# Nanobody variants against a Gemmatimonadota four helix bundle protein

Target, a four helix bundle protein from Gemmatimonadota (possibly one domain of it): MGDFRKLVAWQEAKRLAVLSRDAISTLPRDEAFALGAQWRRAAYSVSLNIAEGATQSSPRQFRRYLEIAKGSLDELQGVLELAEALGYVSGTRLSELRLARTHCARLVTGLTRRIAALSGNASPRNASSGNR

Starting nanobody, numbered sequentially rather than by an antibody scheme: QVQLVESGGGLVQPGGSLRLSCAASGFNISDYLMTWVRQAPGKGPEWIADIFGDGGVVRDDSTKGRFTISRDNAKNTLYLQMTSLKPEDTALYYCTATNVTQVTEPDSREYRGPGTQVTVSS

Computed backbone of the complex, before any changes:
Amino acid sequence: MGDFRKLVAWQEAKRLAVLSRDAISTLPRDEAFALGAQWRRAAYSVSLNIAEGATQSSPRQFRRYLEIAKGSLDELQGVLELAEALGYVSGTRLSELRLARTHCARLVTGLTRRIAALSGNASPRNASSGNR
Amino acid sequence: QVQLVESGGGLVQPGGSLRLSCAASGFNISDYLMTWVRQAPGKGPEWIADIFGDGGVVRDDSTKGRFTISRDNAKNTLYLQMTSLKPEDTALYYCTATNVTQVTEPDSREYRGPGTQVTVSS
């Protein structure tokens, strides 16, 4: 894969990280070590794991890092639901965060599937189990 | 030179059906993440469905199964079959193609067609 900066998934993950930083800065200060810390960790994990995976020489290892990134995107979905429920984010900011998270998740999934296809039929039985 | 051209839109009554097409040239749609998106007046873009290079499909649940994405690789064409159309489905519908493995220039990261208008009105 080479330069991770050329991956659209990484570019969207970077945008999601910036949107997250801006939203986290508006949280009550009491949340700095609670929701804010969990949010920041999940948001940064997405881009950092895409980048780390892209440096791997093995497509299998790249996909493992993409699974970690996907898990962080799933966590962010929960973070955004909680932030809305607690009244911390709403309106346009929440909409932008949700769109960015969803878009990033679709791109990570697409990248994961493409890497599997480019590896060819690396394992005849790997596609049927439901764990990817 | 990459091009996406949508067709098949138009005026239709509530409950009706339409089949949208997105003809691609300059690349093979099987190598890209192909997507249908719609945008109603005054609203932001709304993702409808993806079809991945391996043929897998993911759809947004908000259409409740009324919309089906598909493709014909031999014709290099993406489709959206819409049924049980409602006034709230009125929007500009367009397709996009994303190269998930490489971006060489900003304008080649995601290709987008001009769209086809769907208007659902009684």

All structures and outcomes here are computed predictions, and real binding may differ.

## Mutant 1

Q: Is the binder change V100I a good idea or a bad idea for binding?

A: A bad idea; predicted binding drops. In CDR3, V100 rests against target G110, L111 and R114, whereas isoleucine keeps only the G110 contact. The extra carbon may not fit this close approach to the helix. The start remains the running best.

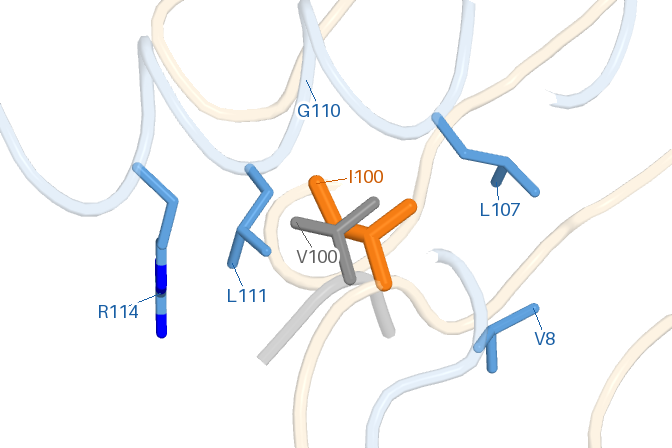
V100I beside target G110, L111 and R114, with the old side chain gray, the new one orange and target residues blue. Dashes in these pictures mark polar contacts in a single prediction; the text follows the consensus of the predictions, so the two can differ.

## Mutant 2

Q: Is T101Y likely to harm binding?

A: No, it is predicted to help. This CDR3 threonine meets only target R114, while tyrosine also reaches target L7 and L111 and forms a backbone-to-backbone hydrogen bond with target V8. Binder N99 gains contact with V8 too.

Binder D31 loses its salt bridge to target R114, and binder V100 loses target L111 and R114, but the ring's broader hydrophobic coverage seems to outweigh this. T101Y is carried forward.

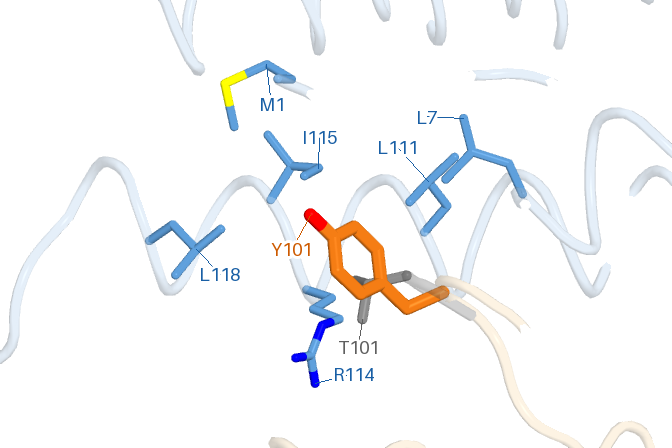
T101Y among target L7, L111, R114, I115 and L118.

## Mutant 3

Q: Which way does affinity move with V58L and R109S together?

A: Upward, in the prediction. In CDR2, V58 has no lasting contact, but the longer leucine lies against target R106. In CDR3, R109 only grazes target V8, Q11 and E12, and serine grazes just V8.

The pose shifts: binder Y101 trades target L7 for I115 and L118, binder T35 loses its hydrogen bond to target R106, and binder N99 eases off target V8. Neither change can be credited alone, and both are kept.

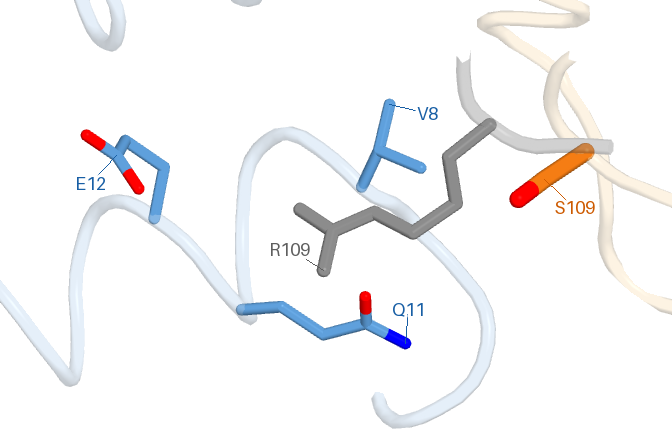
R109S near target V8, Q11 and E12.

## Mutant 4

Q: Would D50Y with E105D be a step backward?

A: Yes, predicted binding worsens greatly. D50 in CDR2 forms a salt bridge with target R106, while E105 in CDR3 has no stable partner. The mutant cannot be placed reliably on the target. Losing the charge pair is the likelier cause, though the changes are not separated.

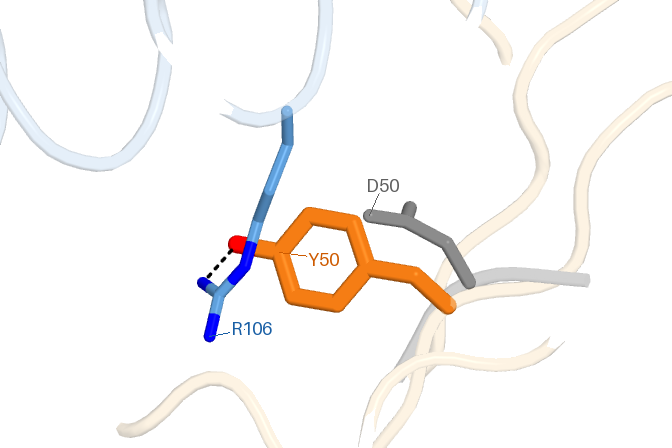
D50Y beside target R106.

## Mutant 5

Q: What effect does D54E have on affinity?

A: Predicted affinity decreases sharply. D54 in CDR2 lies against target R113 and forms a salt bridge with it; with glutamate, no dependable pose emerges. The charge is unchanged, which suggests that side-chain length matters here.

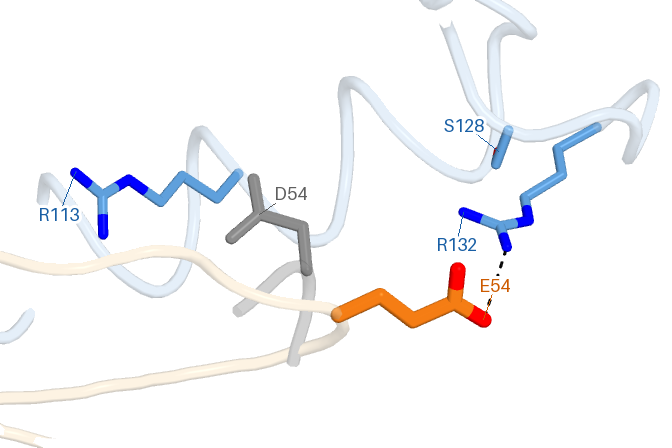
D54E with target R113, S128 and R132.

## Mutant 6

Q: T104P: good idea or bad idea?

A: Neither, really; predicted binding holds steady. T104 in CDR3 brushes target K6, and proline settles against target K6 and V8. The added contact brings no evident gain, so the running best keeps threonine.

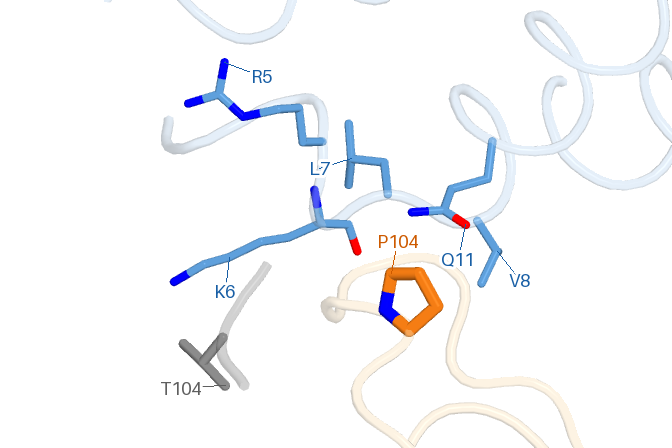
T104P near target K6 and V8, with the old binder laid onto the new pose.

## Mutant 7

Q: Is N99V likely to be harmful?

A: Yes, it is predicted to be very harmful. Both asparagine and valine at this CDR3 position only skim target V8. Elsewhere, binder T35 regains its hydrogen bond to target R106, while binder L58 loses contact with that arginine. These contacts do not explain so large a drop.

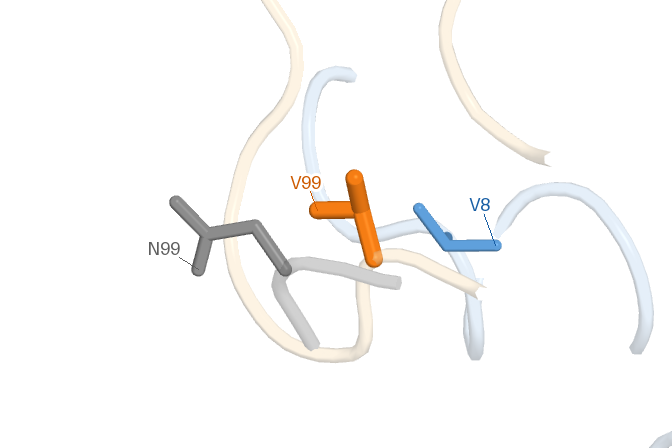
N99V beside target V8.

## Mutant 8

Q: In which direction do D54Q and V103K take affinity?

A: Steeply downward, as modelled. In the running best, D54 pairs with target R113 and V103 in CDR3 touches target L7; the mutant's placement is uncertain. Glutamine is uncharged and longer than aspartate, either of which could hurt, and the lysine may contribute too.

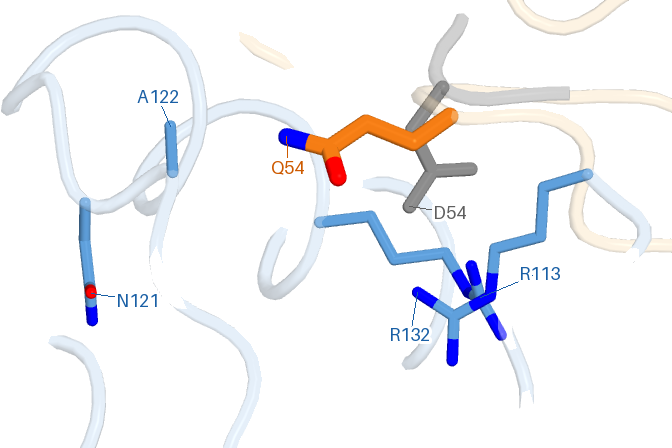
D54Q laid onto the earlier design's pose, near target R113, N121, A122 and R132.

## Mutant 9

Q: Would L33M set this binder back?

A: No, it is a predicted step forward. L33 in CDR1 hardly reaches target R106 and L107, whereas methionine packs against both. Its longer, flexible chain probably fills space that branched leucine leaves open. L33M joins the running best.

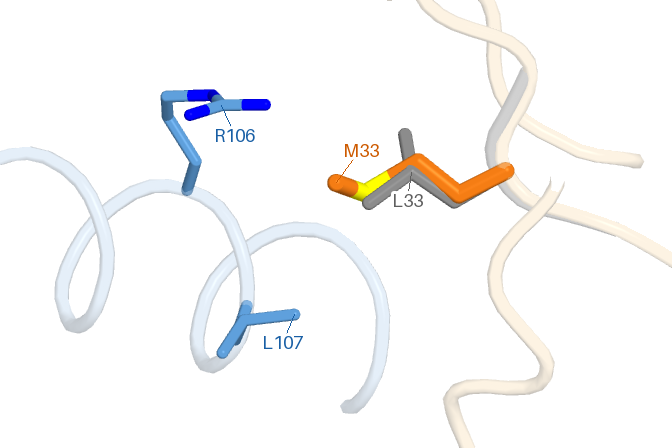
L33M beside target R106 and L107.

## Mutant 10

Q: How do D50N and F52W together affect affinity?

A: Computed affinity falls a long way. In CDR2, D50 pairs with target R106, and F52 lies across target T109, G110 and R113. The mutant has no trustworthy pose. Asparagine removes the charge and tryptophan may be too bulky, but their shares of the loss are unknown.

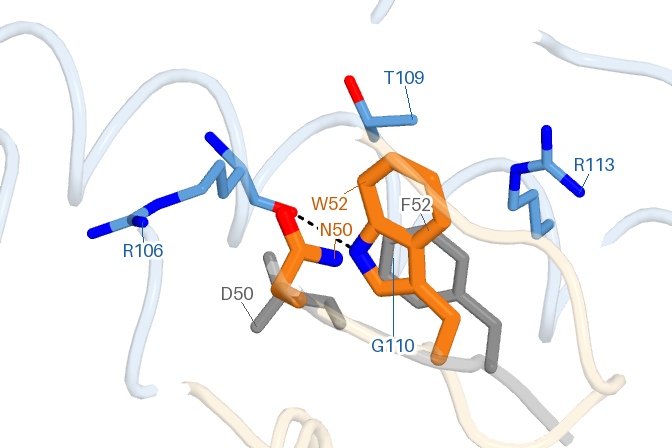
F52W and D50N with target R106, T109, G110 and R113.

## Mutant 11

Q: Is combining D50K and R59K a good or bad idea for binding?

A: A bad idea; predicted binding drops heavily. The binder takes a different pose, with K50 against target H103 and the salt bridge to target R106 gone. Position 59, also in CDR2, goes from grazing target N131 to grazing target L99. Repulsion between K50 and target R106 is a plausible cause, although R59K is not ruled out.

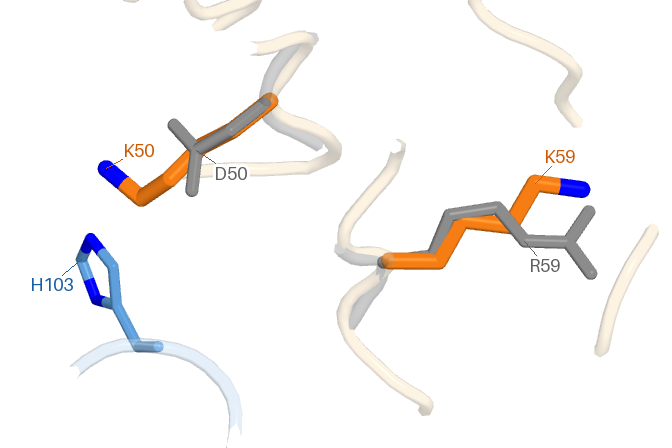
D50K and R59K with target H103, the old binder laid onto the new pose.

## Mutant 12

Q: Are F52I and T98V together likely to hurt binding?

A: Yes, severe harm is expected. F52 covers target T109, G110 and R113, while T98 in CDR3 only lightly touches target V8 and L107. No reliable pose is found for the mutant. Loss of the aromatic ring is the stronger suspect, but this pair does not isolate it.

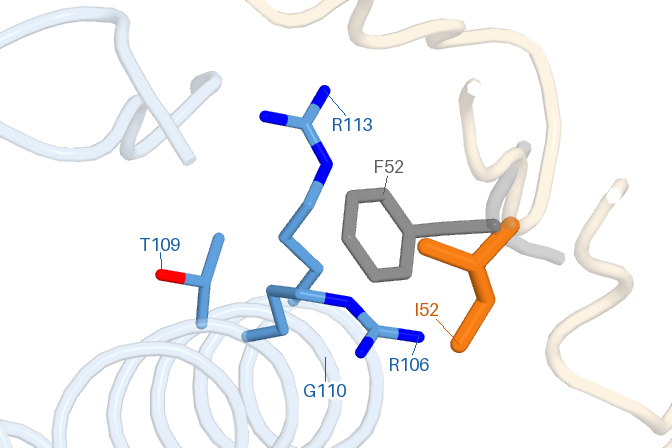
F52I laid onto the earlier design's pose, beside target R106, T109, G110 and R113.

## Mutant 13

Q: Where does affinity go with D54S?

A: Downward, by prediction. Serine gives up the salt bridge and scarcely touches target R113, and binder M33 loses contact with target R106. The drop is milder than with glutamate, suggesting that this site tolerates a small neutral residue better than a longer acid.

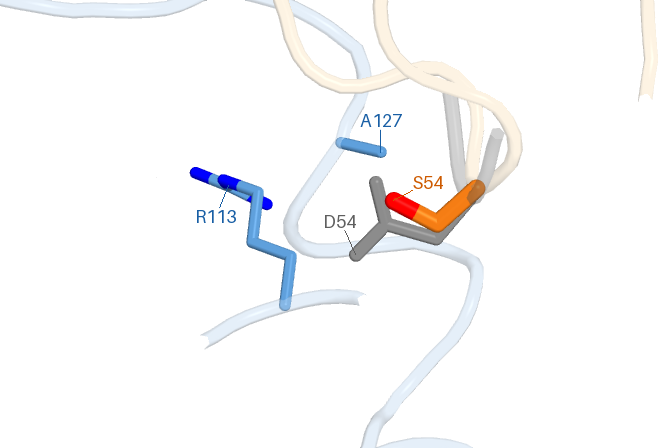
D54S near target R113 and A127.

## Mutant 14

Q: Would F52V be a step backward?

A: Yes, modelled binding is far worse. Valine contacts target R113 and R114 but leaves T109 and G110. In the shifted pose, binder D54 loses target R113, salt bridge included, and binder M33 loses target R106.

Binder D31 now pairs with target R114, and framework W47 meets target L99 and H103, without making up the loss. A flat ring probably suits the helix surface that glycine leaves exposed.

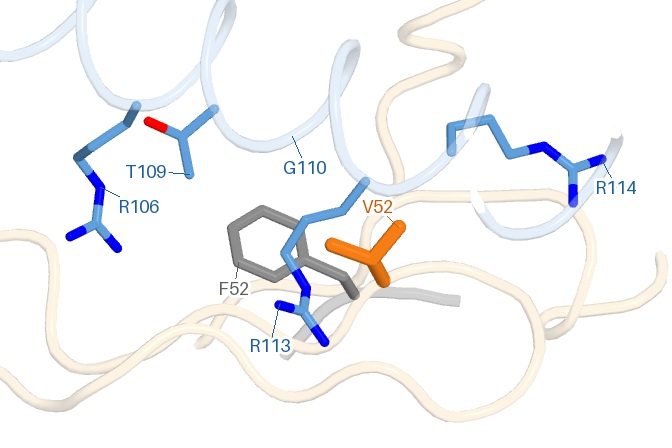
F52V with target R106, T109, G110, R113 and R114.

## Mutant 15

Q: What does V103L do to affinity?

A: It has no discernible predicted effect. In the current running best, V103 merely brushes target K6, and leucine makes no lasting contact. This side chain appears peripheral, and valine stays.

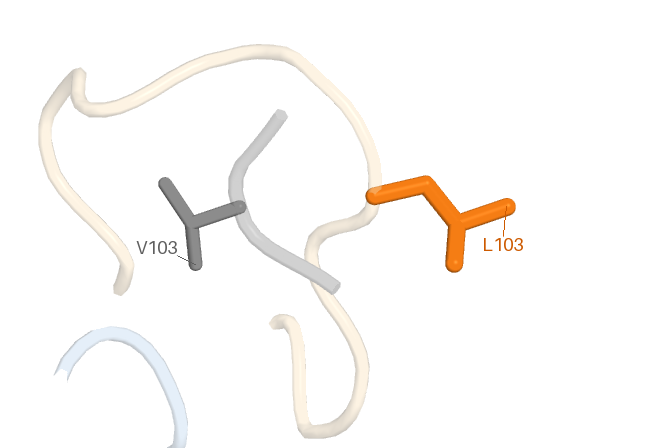
V103L with the old binder laid onto the new pose and no target residue close enough to draw.

## Mutant 16

Q: Y101K: good idea or bad idea for binding?

A: A bad idea; predicted binding plunges. Tyrosine spans target L7, L111, R114, I115 and L118, while lysine keeps only R114, bringing two positive charges together. Binder Q102 gains contact with target G2 and a hydrogen bond to the backbone of target D3, apparently too little to offset the repulsion and lost hydrophobic packing.

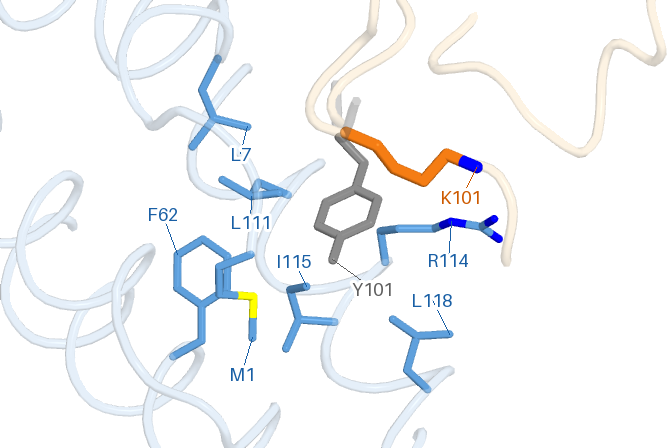
Y101K among target L7, L111, R114, I115 and L118.

## What this target wants from a binder

The best design overall carries L33M, V58L, T101Y and R109S. It ranks far above the start, and its interface is predicted with confidence.

Final sequence: QVQLVESGGGLVQPGGSLRLSCAASGFNISDYMMTWVRQAPGKGPEWIADIFGDGGVLRDDSTKGRFTISRDNAKNTLYLQMTSLKPEDTALYYCTATNVYQVTEPDSSEYRGPGTQVTVSS

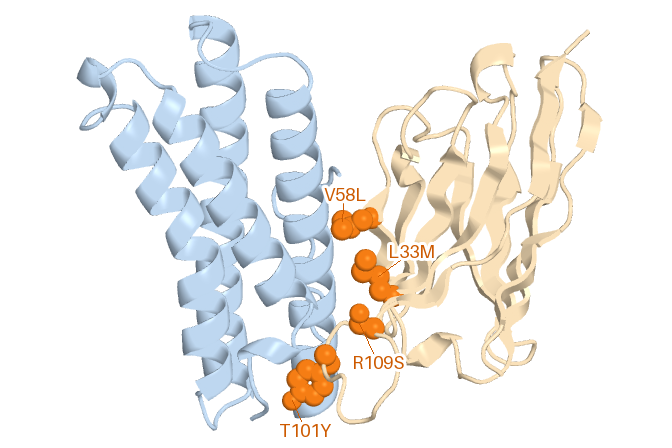
The whole final complex, with the target pale blue, the binder pale orange and side chains that differ from the start as orange spheres.

The predictions favor aspartates at binder positions 50 and 54, facing target R106 and R113. They also favor two aromatic rings: binder F52 over target T109, G110 and R113, and binder Y101 on the hydrophobic patch of target L7, L111, I115 and L118.

Around these, binder M33, W47 and L58 supply nonpolar packing against target R106, and compact V100 fits against target G110 and L111. Asparagine is preferred to valine at binder position 99 for unclear reasons, while V103L and T104P make little difference.

The predictions argue against removing either acid, lengthening the side chain at binder position 54 or 100, swapping the F52 ring for a branched chain, or pointing a lysine at the target's arginines.